The target is an AlpA family phage regulatory protein from Hyphomicrobiales.

Target sequence: MLPFAPKVRCKLSNKLPETGFVRLKSIIGPTGPIPISKSSWWKGIREGRFPPPQKLGPRTSVWPVESIRDLIEKHTVK

Starting antibody Fv (binder chains H: and L:, each numbered sequentially): VH: QVQLVETGGGLVQPGGSLRLSCEASEINFGDYAMTWVRQAPGKGLEWVSLIIPSGYSHLSDSLKGRFTVSRDNSKNTMNLEMNSLRAGDTAVYYCARGRGPYSVDLDVWGQGTTVTVSS VL: AIQLTQSPSSLSASVGDRVTITCQATHDVEFMFNWYQQKPGKAPKLLIYDISKLHTGVPSRFSGSGFGTTFTFTISSLQPEDIATYFCHQYYNNRLIFGPGTKVEIK

Predicted starting complex, target first:
């Protein structure tokens, strides 16, 4: 179900929609499951470690939920 | 040396089907995004598909419904299933690897496999 | 439609010349913009990624720059082994888009 340690295990699937897109706020920082800074997120994208966004509008970056789930499931910290 | 080897190309009639395979060596396949890119004779490069480690994928809009991409990370392989082939699908098909699991910077390419769609 | 244009479509220059290729994008991508070299009969090779970063092993005579929707590729001193077709490449909205290519030849 959740691929992460107990702290991250709680309710990831309840916070992300089954399909569709999410915004950065739902991915990182205090409101998202991945505890990294905004600058670290964009650095990871440039380095190919995190999924690149799509644009829904000129100022609106979104990510397919499936890409974010792939990232979370792939992350092995133990 | 990291290598990608494409197989499965050949001559096929319009309406036919082919399955292309890409096999990787000297890498952990699951650490990389993978792509198919094609090149018609005398033409430029055309993106076909992108597939990330879990198998979540994107195909070029014009190829959706006819082509399907998949991967098997335990075998270090990626496949392209091509159906309802047309003359316009005649090309060399390359597999290519991103620099990481979500990278679109294609740093390793195979030598390609040729698909010819002809009566 | 998301497209890239490249100019010129072909060029011929002497060994030692500075060569410049320009690519125009329909959308600004900030960092997901690459250049590839393809020699006749061979697979493409990545030269430049992230607009201006040289891929490992790429000679320093190759460079890239760009801002907004205009991206430039330069060979500072053309060498005989640089005869190839050069493609720009952009990621945008789940799509990898290649430019039409610029064929570079020696006079």
């Amino acid at each position: 179900m959740l691929p992460f340690a107990p702290k991250v295990r709680c309710k990831l699937s309840n916070k992300l929609p089954e399909t569709g897109f999410v915004r950065l706020k739902s991915i990182i920082g205090p409101t998202g499951p991945i505890p990294i800074s905004k600058s670290s997120w964009w650095k990871g994208i440039r380095e190919g470690r995190f999924p690149p966004p799509q644009k829904l509008g000129p100022r609106t970056s979104v990510w397919p939920v499936e890409s974010i789930r792939d990232l979370i499931e792939k992350h092995t910290v133990k | 040396q990291v290598q990608l080897v494409e197989t499965g190309g050949g001559l096929v009639q319009p309406g036919g089907s082919l399955r292309l395979s890409c096999e990787a060596s000297e890498i952990n396949f699951g650490d990389y995004a993978m792509t198919w890119v094609r090149q018609a004779p005398g033409k430029g490069l055309e993106w076909v598909s992108l597939i990330i480690p879990s198998g979540y994928s994107h195909l070029s809009d014009s190829l959706k419904g006819r082509f399907t991409v998949s991967r098997d990370n335990s075998k270090n392989t990626m496949n392209l299933e091509m159906n309802s082939l047309r003359a316009g699908d005649t090309a060399v098909y390359y597999c290519a690897r991103g620099r990481g699991p979500y990278s679109v910077d294609l740093d390793v390419w195979g030598q390609g496999t040729t698909v010819t769609v002809s009566s | 439609a998301i497209q890239l244009t490249q100019s010129p479509s072909s060029l011929s220059a002497s060994v030692g010349d500075r060569v410049t290729i320009t690519c125009q994008a329909t959308h600004d991508v900030e960092f997901m913009f690459n250049w590839y070299q393809q020699k006749p009969g061979k697979a493409p090779k990545l030269l430049i990624y992230d607009i201006s970063k040289l891929h490992t092993g790429v000679p320093s005579r190759f460079s890239g720059s760009g801002f907004g929707t205009t991206f430039t590729f330069t060979i500072s001193s053309l060498q005989p082994e640089d005869i190839a077709t050069y493609f720009c490449h952009q990621y945008y909205n789940n799509r990898l888009i290649f430019g039409p290519g610029t064929k570079v030849e020696i006079k």

All structures and effects on binding described here are computed, not measured, and may be mistaken.

## Variant 1: CDR-H3 and CDR-L3

H:G100P/L:N93S ranks far lower than the starting design, which remains the current lead. Originally, H:Gly100 grazes target Gly48, while L:Asn93 rests against target Gln54 and hydrogen-bonds to the Lys55 backbone. The variant cannot be placed reliably on the target. Proline may restrict the loop's shape, but the two changes cannot be judged separately.

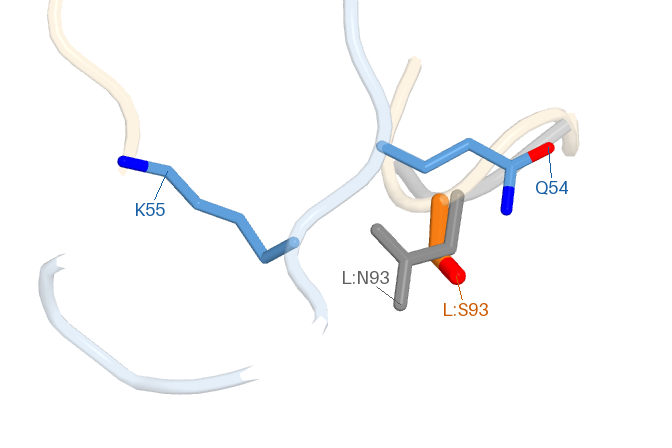
L:N93S overlaid on the earlier pose, with the old side chain gray, the new one orange, and target Gln54 and Lys55 blue. In every panel, a dashed line is a polar contact in that particular model; the text counts only contacts that most of the models share.

## Variant 2: threonine in CDR-H3

With H:S103T, predicted binding is reduced. Serine only brushes target Gly48, whereas threonine packs against it, and L:Phe31 gains contact with target Pro52. These added contacts do not explain the loss; a branched side chain may suit this loop less well.

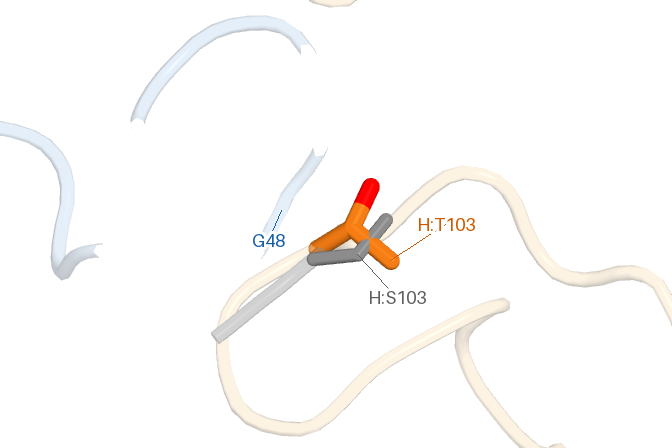
H:S103T beside target Gly48.

## Variant 3: changes in three loops

Computed binding goes down sharply for H:Y56D/H:S103W/L:N94L. In the current lead, H:Tyr56 lies against target Pro64 and Glu66, H:Ser103 sits near target Gly48, and L:Asn94 hydrogen-bonds to target Gln54. No dependable pose emerges. Charge repulsion from Glu66, tryptophan's bulk and leucine's lack of a polar group are all possible causes.

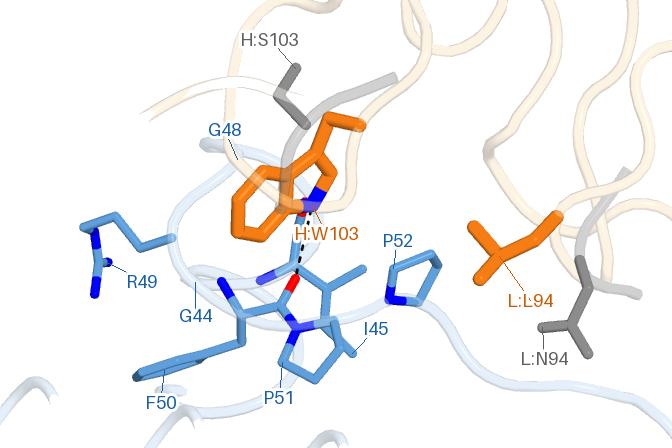
H:S103W/L:N94L with target Gly44, Ile45 and Gly48 through Pro52.

## Variant 4: aspartate in CDR-H3

H:Y102D greatly reduces predicted binding. H:Tyr102 nestles among target Arg49, Phe50, Pro51, Asp70 and Leu71, hydrogen-bonds to Asp70 and the Leu71 backbone, and pairs its own backbone with that of Gly48. With aspartate, the binding mode becomes uncertain. A short, charged side chain probably cannot replace the ring's packing and may repel Asp70.

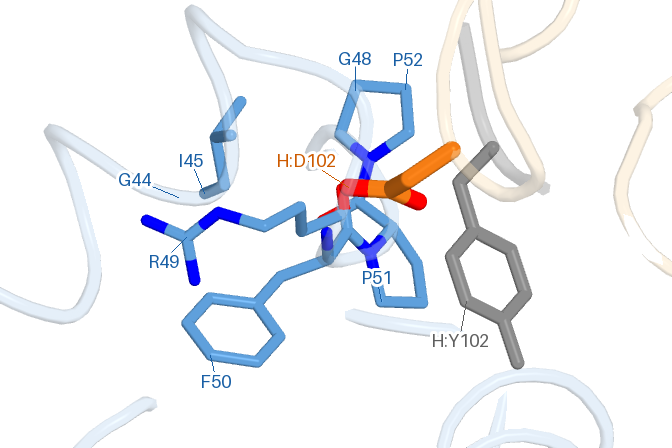
H:Y102D overlaid on the earlier pose, with target Gly44, Ile45 and Gly48 through Pro52.

## Variant 5: serine in CDR-L1

L:F31S ranks lower than the current lead. The phenylalanine ring covers target Ile45 and Arg46, while serine hardly reaches Arg46. This part of the target helix appears to prefer a sizeable nonpolar partner.

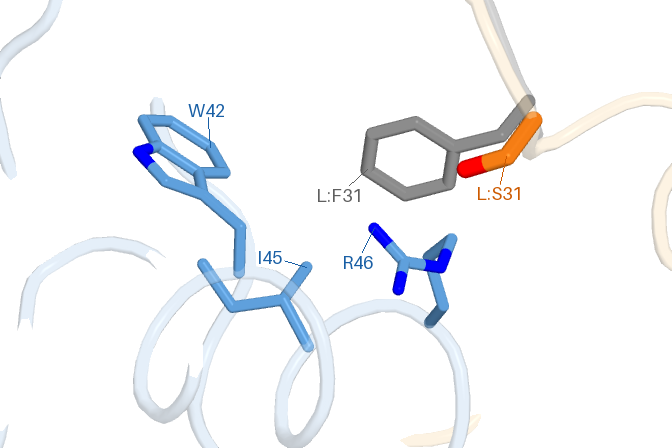
L:F31S with target Trp42, Ile45 and Arg46.

## Variant 6: leucine in CDR-H2

H:I52L improves predicted binding and becomes the current lead. Both side chains lie against target Ser67 and Asp70, so the visible differences arise nearby. H:Ser54 trades a hydrogen bond to the target's Asp70 side chain for bonds to the Asp70 and Lys74 backbones, and gains contact with Glu73. H:Gly30 loses its bond to Lys74. Leucine's different branching may let the loop settle better along this helix.

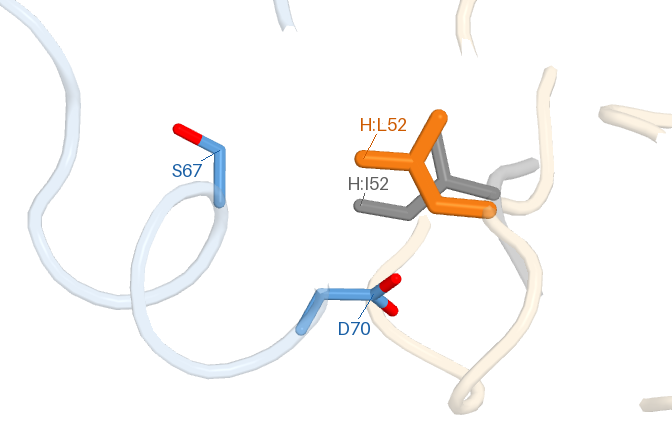
H:I52L beside target Ser67 and Asp70.

## Variant 7: two tyrosines and a serine

For H:Y56D/H:S103W/L:Y91Q, computed binding goes down steeply. In the current lead, H:Tyr56 contacts target Pro64, Glu66, Ser67 and Asp70, L:Tyr91 leans on target Pro52, and H:Ser103 skims target Gly48. The variant has no trustworthy pose. Removing both rings while adding bulk at H:103 could spoil the fit, though no single change is isolated.

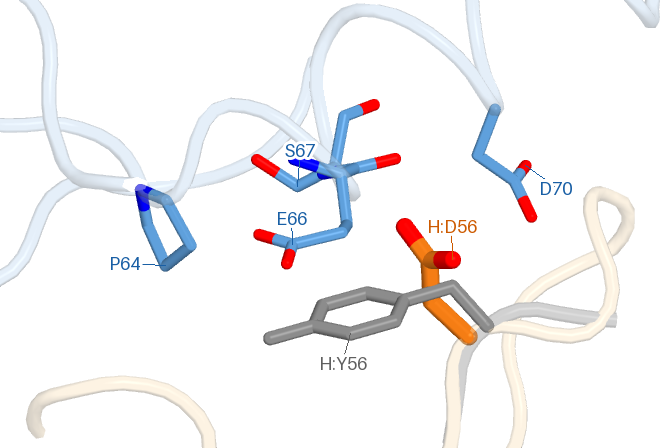
H:Y56D overlaid on the earlier pose, with target Pro64, Glu66, Ser67 and Asp70.

## Variant 8: leucine in CDR-L3

Predicted binding is reduced by L:N93L. Leucine keeps contact with target Gln54, bonds to it through its backbone and reaches Phe21, but asparagine's hydrogen bond to the Lys55 backbone disappears. L:Tyr92 also leaves target Lys55, and H:Tyr56 exchanges target Pro64 and Ser67 for Arg69. The polar link seems more useful than the added nonpolar surface.

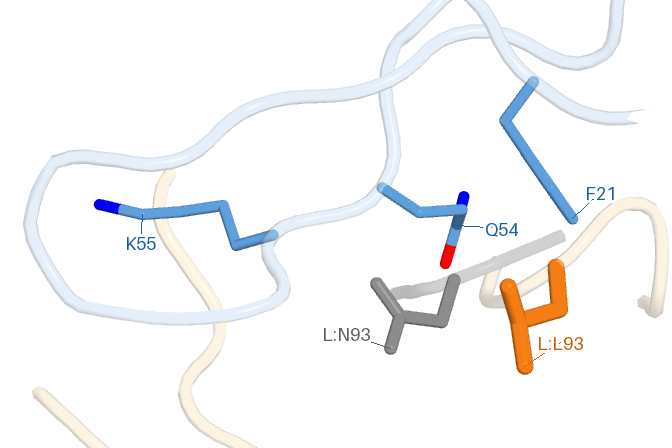
L:N93L with target Phe21, Gln54 and Lys55.

## Variant 9: CDR-H2 and CDR-L1

H:L52R/L:F31Q ranks much lower. Arginine hydrogen-bonds to target Ser67 but gives up leucine's packing against Ser67 and Asp70. Glutamine retains contact with target Arg46 and loses Ile45. The salt bridge from H:Asp31 to target Lys74 also breaks. Uncovering Ile45 echoes variant 5, although the long arginine may contribute by displacing its neighbours.

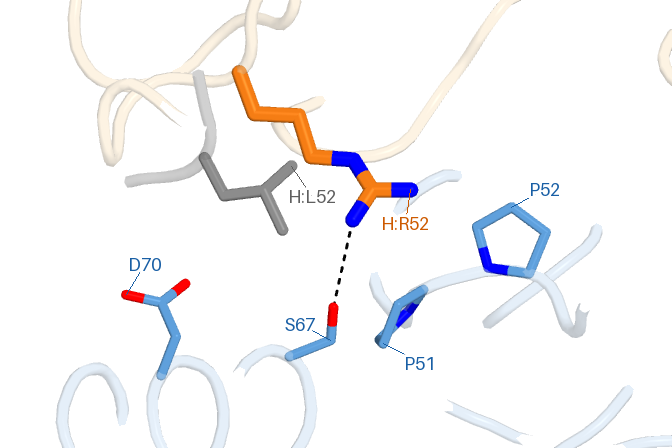
H:L52R with target Pro51, Pro52, Ser67 and Asp70.

## Variant 10: histidine, arginine and threonine

Computed binding goes up with H:L52H/H:G100R/L:N94T, and all three changes enter the current lead. H:His52 replaces leucine's packing with a hydrogen bond to target Ser67, and H:Ser54 shifts its bonding from target Asp70 to Ser67. H:Arg100 packs against target Gly48, which the glycine scarcely reached, while L:Thr94 loses asparagine's bond to target Gln54. Compact histidine may fit beside Ser67 more easily than arginine does, but the gain belongs to the combination.

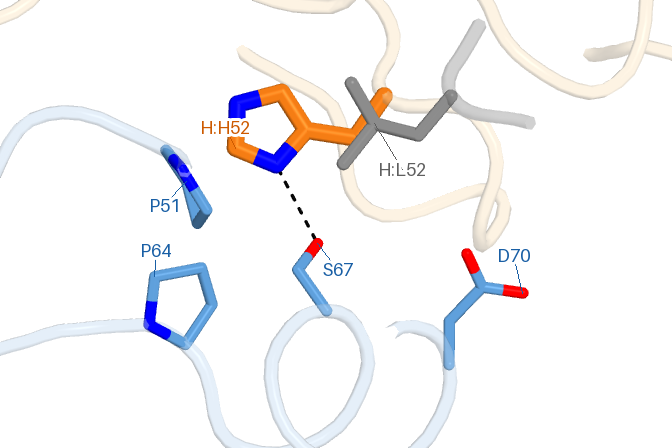
H:L52H with target Pro51, Pro64, Ser67 and Asp70.

## Variant 11: three heavy-chain amides

H:D31N/H:P53Q/H:S103N strongly reduces predicted binding. Neutral H:Asn31 loses the salt bridge to target Lys74. H:Gln53 and H:Asn103 turn glancing contacts into packing against target Lys74 and Gly48, respectively, yet H:His52 and H:Ser54 both lose their bonds to target Ser67. The new packing apparently fails to make up for these polar links.

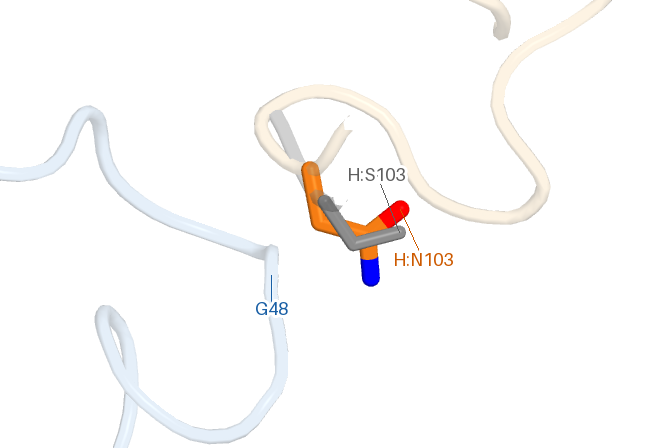
H:S103N beside target Gly48.

## Variant 12: two arginines and an alanine

H:G30R/H:Y102R/L:Y92A ranks far below the current lead. H:Arg30 keeps the backbone bond to target Lys74, and L:Ala92, like the tyrosine it replaces, makes only faint contact. H:Arg102 preserves contacts from target Gly48 through Pro51, reaches Leu71 and adds a salt bridge to Asp70. However, the binder shifts and H:Ser54 leaves target Glu66 and Ser67. The local contacts do not explain the drop, which may reflect that movement.

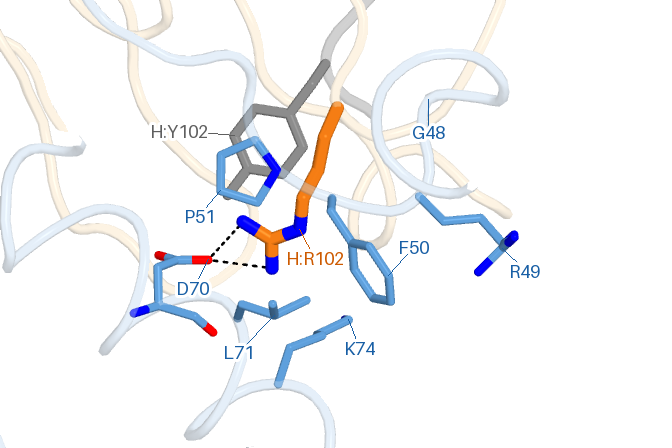
H:Y102R with target Gly48 through Pro51, Asp70, Leu71 and Lys74.

## Variant 13: proline and two glycines

With H:R100P/H:S103G/L:D50G, computed binding falls a long way. Beforehand, H:Arg100 rests on target Gly48, while H:Ser103 and L:Asp50 lightly touch target Gly48 and Arg46, respectively. The new complex is too uncertain to interpret. Proline and glycine alter backbone preferences, so they may disturb the loop that presents H:Tyr102.

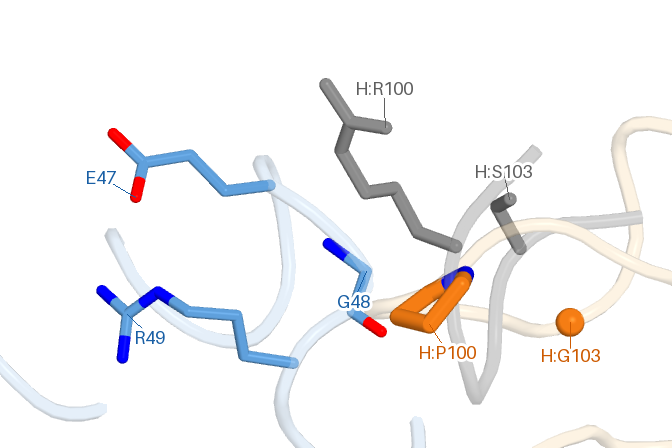
H:R100P/H:S103G overlaid on the earlier pose, with target Glu47, Gly48 and Arg49.

## Variant 14: arginine and tyrosine

H:H58R/L:M32Y ranks higher and becomes the current lead. L:Tyr32 hydrogen-bonds to the backbone of target Ile45, whereas methionine merely grazed Pro52. H:Arg58 makes less contact with target Gln54 than histidine did. Elsewhere, L:Glu30 gains a salt bridge to target Lys55, and CDR-H3 adds packing at target Gly48 and Arg49. These wider adjustments may account for the gain, and either change could produce them.

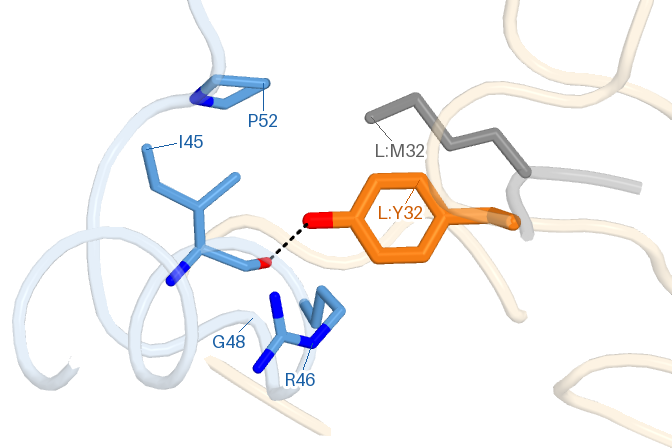
L:M32Y with target Ile45, Arg46, Gly48 and Pro52.

## Variant 15: neighbours in CDR-L1

Predicted binding is essentially unchanged by L:F31M/L:Y32E, so the current lead stays. L:Phe31 spans target Trp42, Ile45, Arg46 and Pro53, while methionine contacts Ile45 and Pro52. L:Glu32 loses tyrosine's hydrogen bond and finds no lasting partner. This suggests that methionine covers Ile45 adequately and that the bond is dispensable, although the changes could offset each other.

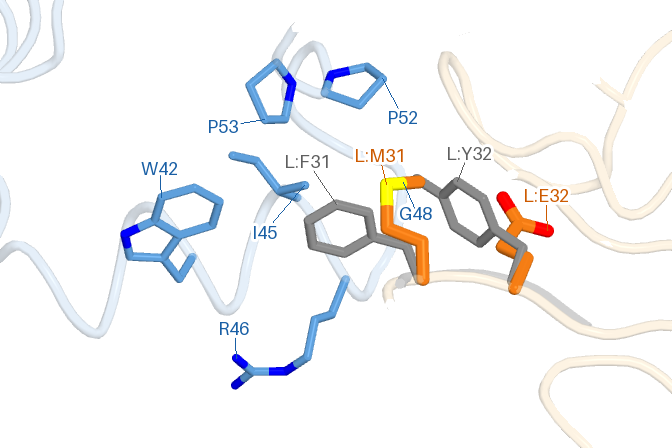
L:F31M/L:Y32E with target Trp42, Ile45, Arg46, Gly48, Pro52 and Pro53.

## What the predictions favor

The best design is variant 14, which ranks far higher than the start. It carries H:I52H/H:H58R/H:G100R/L:M32Y/L:N94T, and its interface is predicted with confidence.

Final sequence: VH: QVQLVETGGGLVQPGGSLRLSCEASEINFGDYAMTWVRQAPGKGLEWVSLIHPSGYSRLSDSLKGRFTVSRDNSKNTMNLEMNSLRAGDTAVYYCARGRRPYSVDLDVWGQGTTVTVSS VL: AIQLTQSPSSLSASVGDRVTITCQATHDVEFYFNWYQQKPGKAPKLLIYDISKLHTGVPSRFSGSGFGTTFTFTISSLQPEDIATYFCHQYYNTRLIFGPGTKVEIK

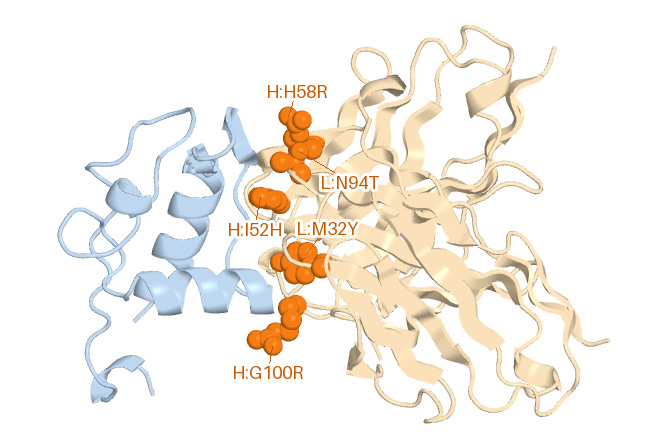
The final complex, with the target pale blue, the binder pale orange and side chains that differ from the start shown as orange spheres.

The predictions favor tyrosine at H:102, lying across the target's Gly48 to Pro51 loop, and a large nonpolar side chain at L:31 over target Ile45. They also favor asparagine at L:93, bonded to the target's Lys55 backbone. Single changes support each of these preferences.

Evidence elsewhere comes mostly from combinations. Along the target helix from Glu66 to Lys74, the favored arrangement has H:His52 and H:Ser54 hydrogen-bonding to Ser67, and acidic H:Asp31 pairing with Lys74. The rings of H:Tyr56 and L:Tyr91 cover target Pro64 and Pro52, respectively, and acidic L:Glu30 meets target Lys55. H:Arg100 is accommodated against target Gly48 despite the nearby positive charge of Arg49.

The predictions argue against charged replacements for H:Tyr102 and polar ones for L:Phe31. Proline at H:100 and aspartate at H:56 are suspect, though seen only alongside other changes. Serine is the safest choice at H:103, since every variant replacing it ranks lower. An added contact or salt bridge is not enough to raise predicted binding, so each is best weighed against what the surrounding loops give up.